The surface that this nanobody covers on LppE, a lipoprotein from Mycobacterium, is a stretch of β-sheet bordered by loops. Small and nonpolar side chains form a patch on the sheet, while the loops present a tryptophan, a proline, an arginine and a pair of aspartates.

The target sequence is MEARTIKVLINGSDTGHHLVDCTQVRWLWTLKTLKDDPGITAQLETGGDVVAKLVQINNLGGFTGTFGQDVTGAAQASLRNGTFTIVGTAVGWYDDKPGERSSARFEIITAC

The starting nanobody, which is the first working design, is EVQLVESGGGLVQAGGSLRLSCVASGIDLELAVVAWYRQPPGNERDWVATIGIGTTAIADSVKGRFTVSRDNAKNTLYLQMNSLEPEDTATYYCWDYIFEIWGQGTLVTVSS

Predicted complex (target, then binder):
């Protein structure tokens, strides 16, 4: 994984090259693309098991939506050899049907 | 308990402006995907606009006249309606994609 990059797949399709800003406050990590739109923000905790807390997707793969732990969607996270992986589903809309509630699968991979 | 409460409706002359509010309870707006719909008298609900975290979508019929915004500190979503026409007369609802709940609606009447 190239440094300071983040790979984001929406429904299995690569959304292109993204630069990432990773920050950590105690056990909470925030992984954020340098651009907000299109872009993502992800949060996860590392104080015990690696747990996905939040994924916000803005206009990637034509999709805008959110995963929130215990609120909407589902996700699993891991940290292996310095690489974060978050896989799950988010709820939102697609550009061609913005009035229709939809979901998307996402994969987020970064070594920060 | 999750709740959406619309307000700001009323009687306005054609060409006027009105701002509707949707106050969310039990929902963290940083996770919210919320749509505005309207139901003209005797008709079905029509999609008006959707607001996510960093991206919005507006129906073609109101593009350029209506805008959406949020104030996370007040946990409130807004629909700004300008250049109102009699055909905009409807009960306006907000709808949350996460919990799939509707507000009670607020009536907007535009007189010619």
């Amino acid at each position: 994984m190239e440094a300071r990059t983040i790979k984001v797949l929406i429904n299995g399709s690569d959304t292109g090259h993204h630069l990432v800003d990773c920050t950590q406050v105690r056990w909470l990590w925030t992984l954020k693309t340098l651009k907000d739109d299109p872009g993502i923000t992800a949060q996860l905790e590392t104080g015990g098991d690696v747990v996905a807390k939040l994924v916000q997707i803005n206009n990637l793969g034509g999709f805008t939506g959110t995963f929130g732990q215990d609120v909407t969607g589902a996700a699993q996270a891991s940290l292996r050899n310095g690489t974060f992986t978050i896989v799950g589903t988010a709820v939102g809309w697609y550009d061609d049907k913005p009035g229709e509630r939809s979901s998307a699968r996402f994969e987020i991979i970064t070594a920060c | 308990e999750v709740q959406l409460v619309e307000s700001g409706g009323g009687l306005v002359q054609a060409g006027g402006s009105l701002r509707l509010s949707c106050v969310a309870s039990g929902i963290d707006l940083e996770l919210a995907v919320v749509a505005w719909y309207r139901q003209p008298p005797g008709n079905e609900r029509d999609w008006v606009a959707t607001i996510g975290i960093g991206t919005t979508a507006i129906a073609d019929s109101v593009k350029g006249r209506f805008t959406v915004s949020r104030d996370n500190a007040k946990n409130t979503l807004y629909l700004q309606m300008n250049s109102l026409e009699p055909e905009d007369t409807a009960t306006y609802y907000c709808w949350d994609y996460i919990f799939e709940i509707w507000g009670q609606g607020t009536l907007v009447t535009v007189s010619s």

Every structure and outcome described here is a computed prediction, untested by experiment. Each step edits the working design, the best binder so far. Numbering runs sequentially along each chain and follows no antibody scheme.

The first step is Tyr97→His, in CDR3. The tyrosine rests against the target's Gly92, Glu100 and Arg101, and hydrogen-bonds to the Pro98 backbone and, through its own backbone, to Arg101. With this edit, predicted binding goes down. No reliable pose emerges, but the smaller, more polar ring may cover this loop less well.

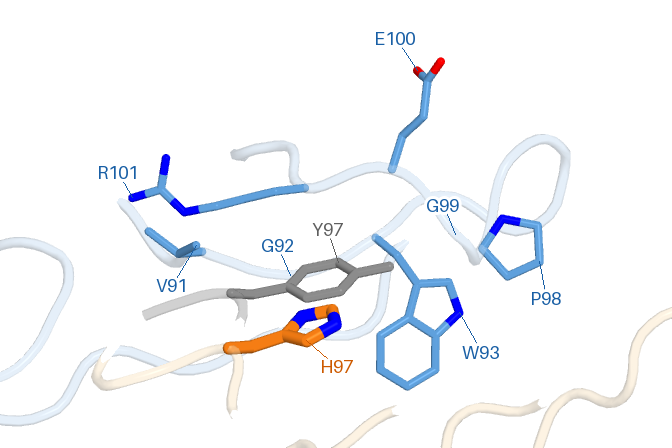
Tyr97→His beside target Gly92, Pro98 and Arg101, with the old side chain gray, the new one orange and target residues blue. In every panel, a dashed line is a polar contact in that particular model; the text goes by what most predictions agree on, which may be fewer bonds.

Tyr97→Trp puts a larger ring against the same target loop. Its expected effect is to reduce binding sharply. The new contacts are uncertain; a rigid indole may be too broad for the space.

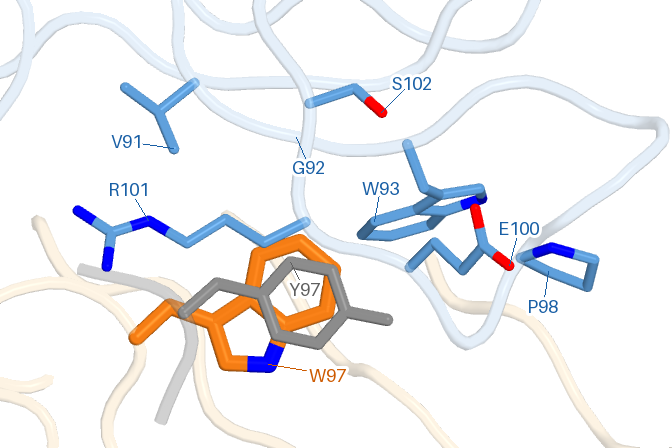
Tyr97→Trp with target Trp93, Pro98 and Arg101.

Ile51→Leu alters a CDR2 residue that only grazes target Trp93. The prediction is that this variant binds worse. It cannot be placed with confidence, and so faint an original contact does not explain the loss.

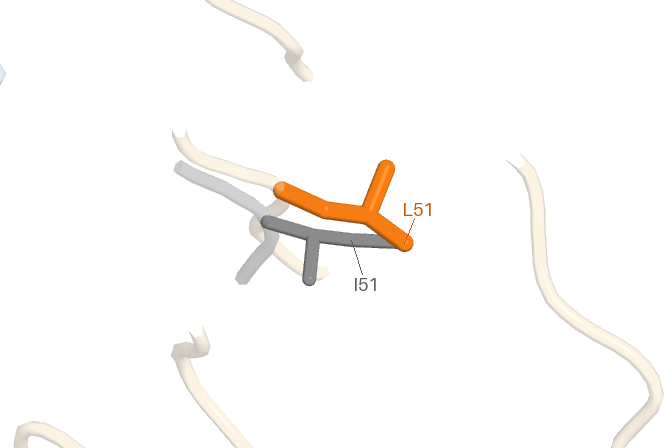
Ile51→Leu, with no target residue near enough to draw.

Phe99→Val shrinks a CDR3 residue that has no lasting contact with the target. All told, the variant is predicted to bind more weakly. Its pose is unsettled, and the contacts offer no explanation.

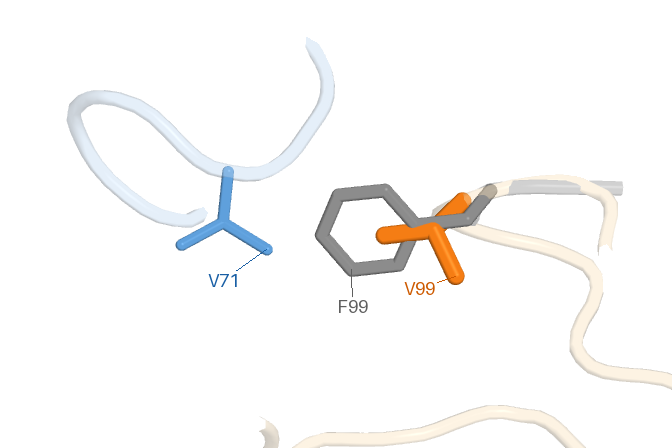
Phe99→Val with target Val71.

Tyr97→Val replaces the ring lying on target Gly92, Glu100 and Arg101. Modelled binding deteriorates. The geometry is doubtful, but valine is plausibly too short to span those residues.

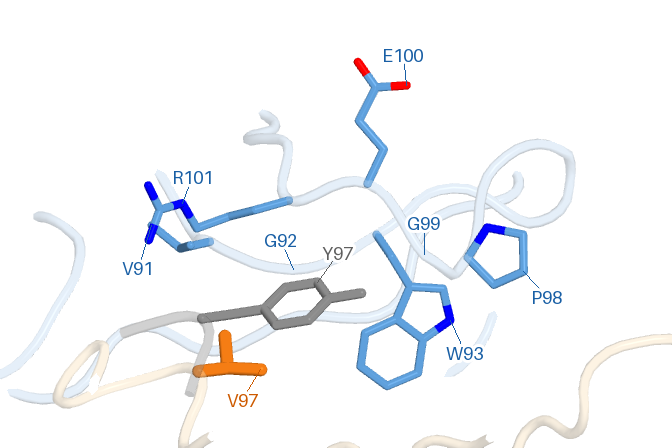
Tyr97→Val with target Gly92, Glu100 and Arg101.

Thr55→Pro changes a CDR2 threonine that hydrogen-bonds to target Asp37 and lies against Thr64 and Trp93. With proline here, computed binding falls. No dependable pose results; the missing hydroxyl or the constrained backbone could be responsible.

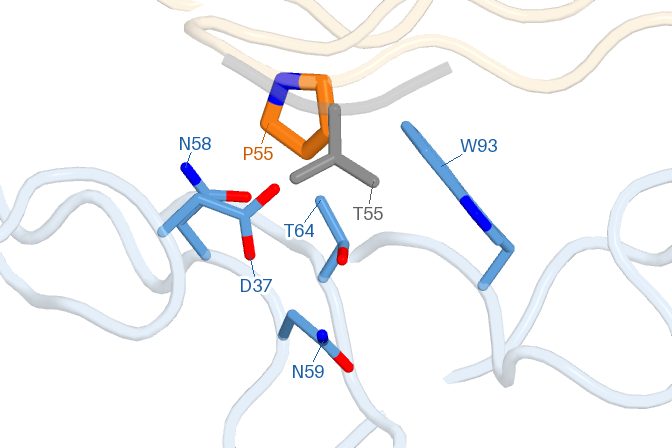
Thr55→Pro with target Asp37, Thr64 and Trp93.

Glu30→Ser/Ala32→Leu pairs edits in CDR1, where the glutamate's backbone bonds to target Gln56 and the alanine has no regular partner. The predicted effect on binding is essentially nil. Ser30 only brushes Gln56, Leu32 finds no steady partner, and binder Leu31 loses target Val71. These changes appear tolerable, but the starting sequence remains the working design.

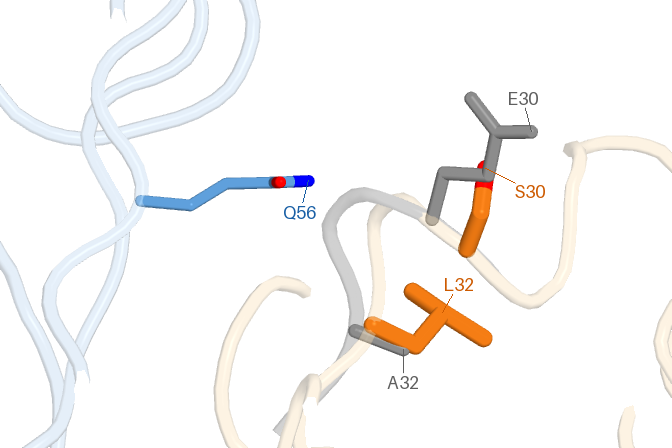
Glu30→Ser/Ala32→Leu with target Gln56.

Thr55→Ile keeps the branched shape next to target Thr64 and Trp93 while making Asp37's partner nonpolar. This variant is expected to bind worse. Its placement is unclear, though isoleucine, like proline, lacks a hydroxyl to offer the aspartate.

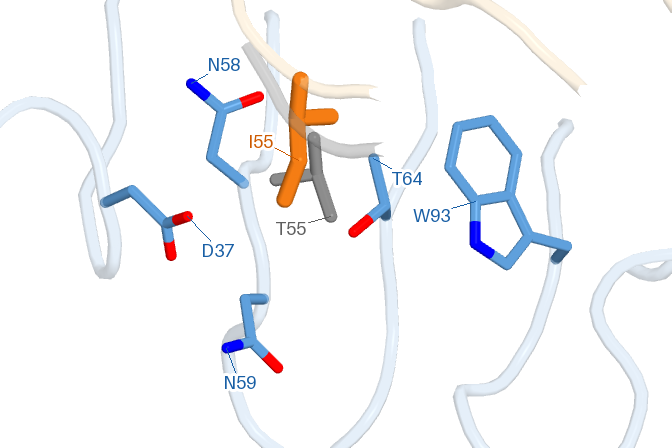
Thr55→Ile with target Asp37, Thr64 and Trp93.

Gly52→Leu adds a side chain where CDR2 skims target Trp93. On balance, predicted binding is weaker. The complex is poorly defined, perhaps because the loop has little room here.

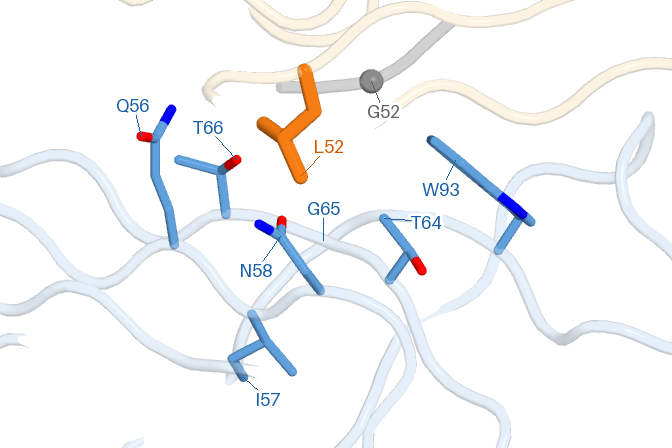
Gly52→Leu with target Thr64, Gly65 and Trp93.

Leu31→Val shortens the CDR1 side chain that sits on target Leu54, Thr66, Gly68 and Val71. Computed binding declines. No trustworthy pose is found, but valine probably cannot reach across this patch.

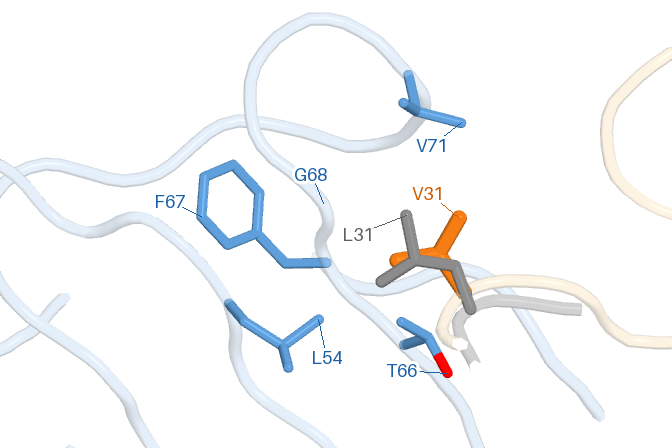
Leu31→Val with target Leu54, Thr66, Gly68 and Val71.

Glu30→Gln removes the charge from the residue whose backbone bonds to target Gln56. With this edit, predicted binding goes up. That bond persists, and binder Leu31 gains a backbone hydrogen bond to target Thr66. A neutral side chain that keeps glutamate's length, as serine does not, may help CDR1 settle onto the sheet. The variant becomes the working design.

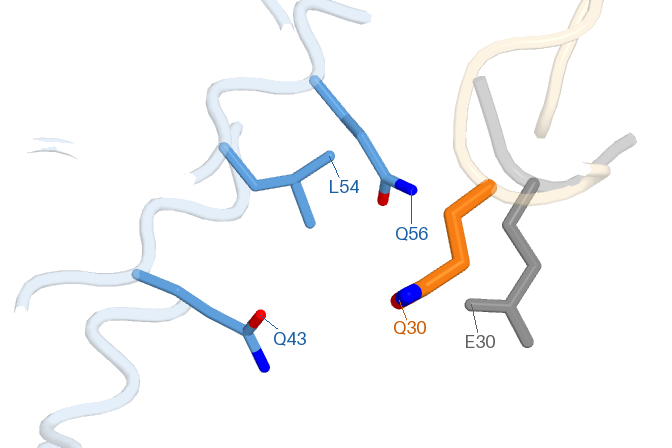
Glu30→Gln with target Gln43, Leu54 and Gln56.

Gly54→Val alters a CDR2 glycine whose backbone bonds to target Asn58. The modelled effect is to improve binding greatly. In place of that bond, valine nestles against target Asp36, Asp37 and Asn58, while binder Leu31 and Ile53 gain packing against Thr66, and Ala57 against Trp93. Valine likely fills vacant space and steadies its neighbours, and the edit is carried forward.

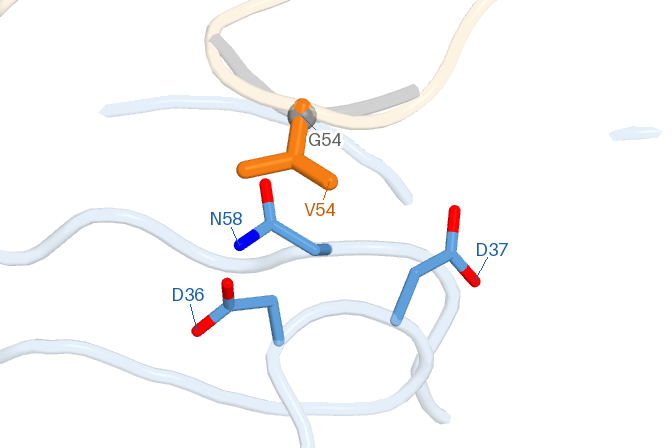
Gly54→Val with target Asp36, Asp37 and Asn58.

Tyr97→Met replaces a ring that now touches target Gly92 and Arg101 and bonds to the Pro98 backbone. The variant is predicted to bind about the same. Methionine gives up the Pro98 bond but adds target Trp93 and Glu100, and binder Ile98 gains Val91 and a backbone bond to Arg101. Some contacts with target Leu54 and Thr66 lapse, possibly offsetting these gains. A long, flexible chain seems to fit where histidine, tryptophan and valine do not, but the working design keeps tyrosine at this step.

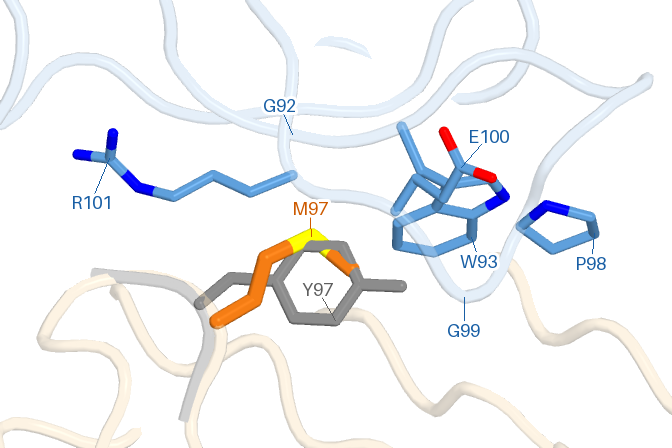
Tyr97→Met with target Gly92, Trp93, Glu100 and Arg101.

Leu31→Asn brings an amide to the leucine's seat on target Leu54, Thr66, Gly68 and Val71. All told, computed binding is far weaker. Asparagine scarcely meets the sheet, and binder Gln30 loses its hold on target Leu54 and Gln56. The patch apparently offers a polar group little in return for shedding water.

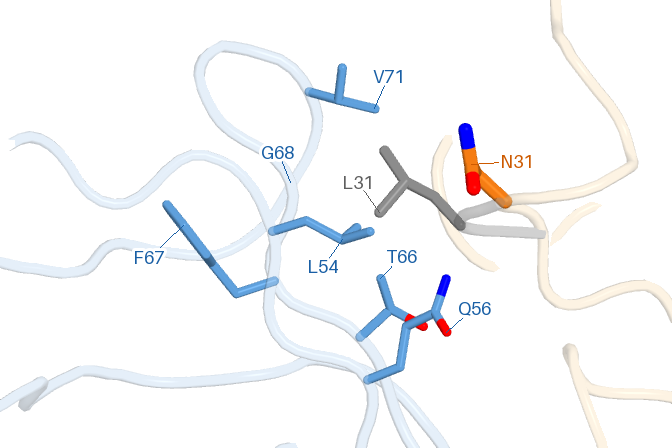
Leu31→Asn with target Leu54, Gln56, Thr66 and Val71.

Gly52→Glu places a carboxylate at the glycine's light contact with target Trp93. Expected binding deteriorates severely. No pose is convincing; crowding may again be at work, compounded by the cost of burying a charge.

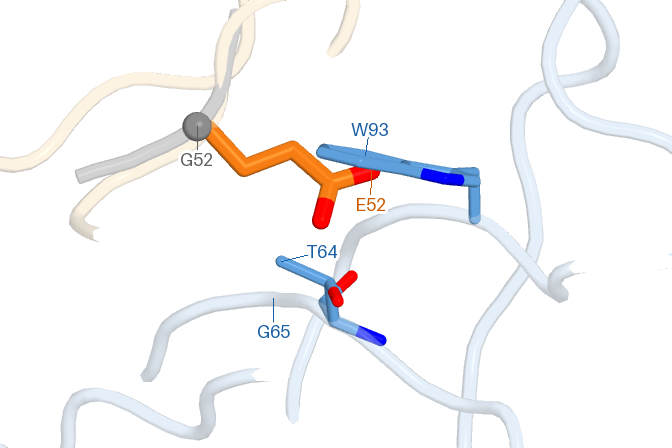
Gly52→Glu laid onto the earlier design's pose, with target Thr64, Gly65 and Trp93.

Leu31→Asp/Ile53→Thr changes both the leucine on the target's Leu54 patch and an isoleucine resting on target Gln56 and Thr66. With these edits, predicted binding drops steeply. Asp31 hardly reaches Leu54 and Thr66, whereas Thr53 keeps Gln56 and hydrogen-bonds to Asn58. The earlier asparagine result casts suspicion on Asp31, though the edits are not separated.

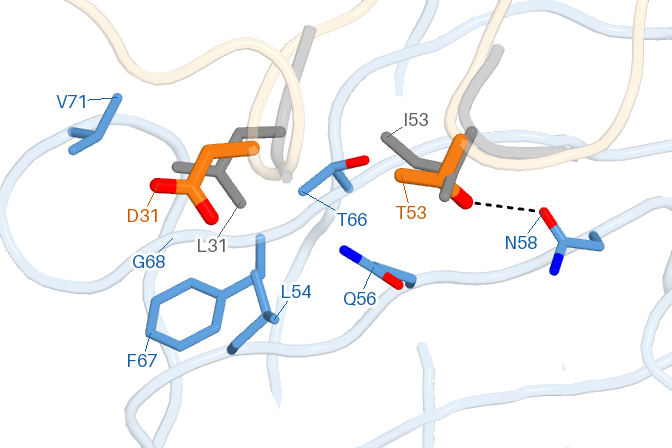
Leu31→Asp/Ile53→Thr with target Leu54, Gln56, Asn58 and Thr66.

Leu29→Ser/Tyr97→Met changes a CDR1 leucine with no stable target contact, along with the tyrosine on target Gly92, Pro98 and Arg101. The computed effect is to improve binding. Met97 lies against target Gly92, Trp93, Glu100 and Arg101, and binder Ile98 again gains Val91 and Arg101, although the binder's own Glu100 loses its salt bridge to Arg101. Since methionine alone makes little difference, Ser29 seems to contribute despite having no steady partner, perhaps by helping CDR1 keep its sheet contacts this time. Both edits enter the working design.

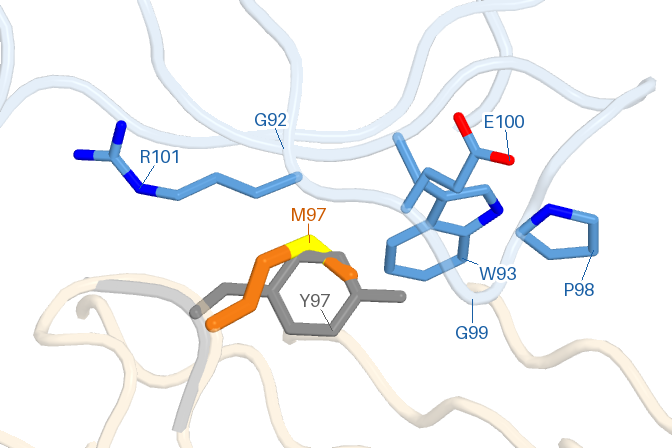
Tyr97→Met with target Gly92, Trp93, Pro98 and Arg101.

Thr55→Asn/Ala57→Ile changes the threonine bonded to target Asp37 and an alanine touching target Pro98. Taken together, the edits are predicted to weaken binding. Asn55 bonds to Thr64 instead of Asp37, Ile57 adds contact with Trp93, and binder Ile53 slips off Thr66. Losing the Asp37 bond would fit the other results at position 55, but either edit could be responsible.

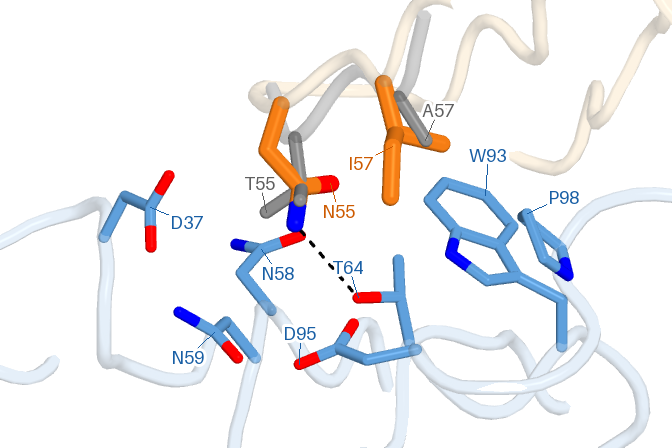
Thr55→Asn/Ala57→Ile with target Asp37, Thr64, Trp93 and Pro98.

Gly52→Ser puts a small side chain on the glycine that brushes target Trp93. Modelled binding worsens. Serine presses against Trp93 and the salt bridge to Arg101 returns, but CDR1 loses its packing on target Leu54 and its backbone bond to Thr66. As with leucine and glutamate, added bulk here may shift the binder out of place.

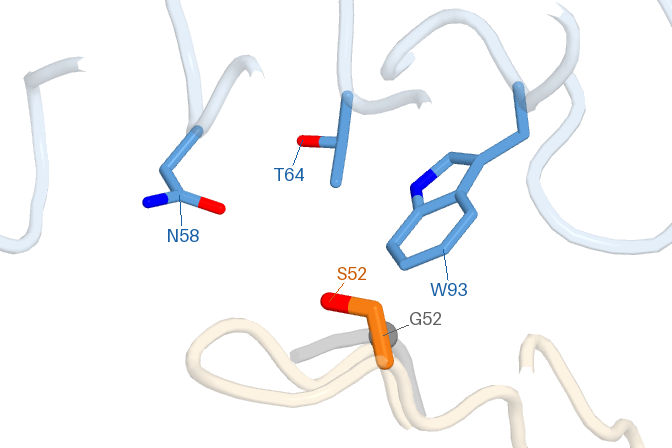
Gly52→Ser with target Asn58, Thr64 and Trp93.

The best design overall carries Leu29→Ser/Glu30→Gln/Gly54→Val/Tyr97→Met. It has a confidently modelled interface and is predicted to bind far better than the starting nanobody.

Its sequence is EVQLVESGGGLVQAGGSLRLSCVASGIDSQLAVVAWYRQPPGNERDWVATIGIVTTAIADSVKGRFTVSRDNAKNTLYLQMNSLEPEDTATYYCWDMIFEIWGQGTLVTVSS

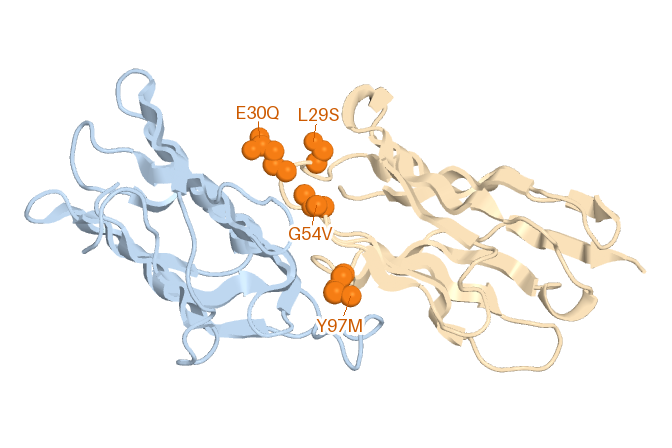
The final complex, with the target pale blue, the binder pale orange and side chains that differ from the start as orange spheres.

Against LppE, the predictions favor a binder that holds the sheet and its bordering loops together. In CDR1, that means leucine at 31 on the patch around target Leu54 and Thr66, supported by neutral glutamine at 30. In CDR2, it means glycine at 52, valine at 54 against target Asp36 and Asn58, and threonine at 55 to bond with Asp37. In CDR3, position 97 suits tyrosine or methionine along target Gly92 and Arg101, with methionine favored when paired with serine at 29. Binder Tyr37, Trp47 and Thr50 hold the target's Pro98 and Gly99, and Trp95 meets Arg101, though no step probes them. The predictions disfavor shorter or polar residues at 31, added bulk at 52, loss of the hydroxyl at 55, and histidine, tryptophan or valine at 97. They also favor keeping binder Ile51 and Phe99, however little these first appear to touch the target.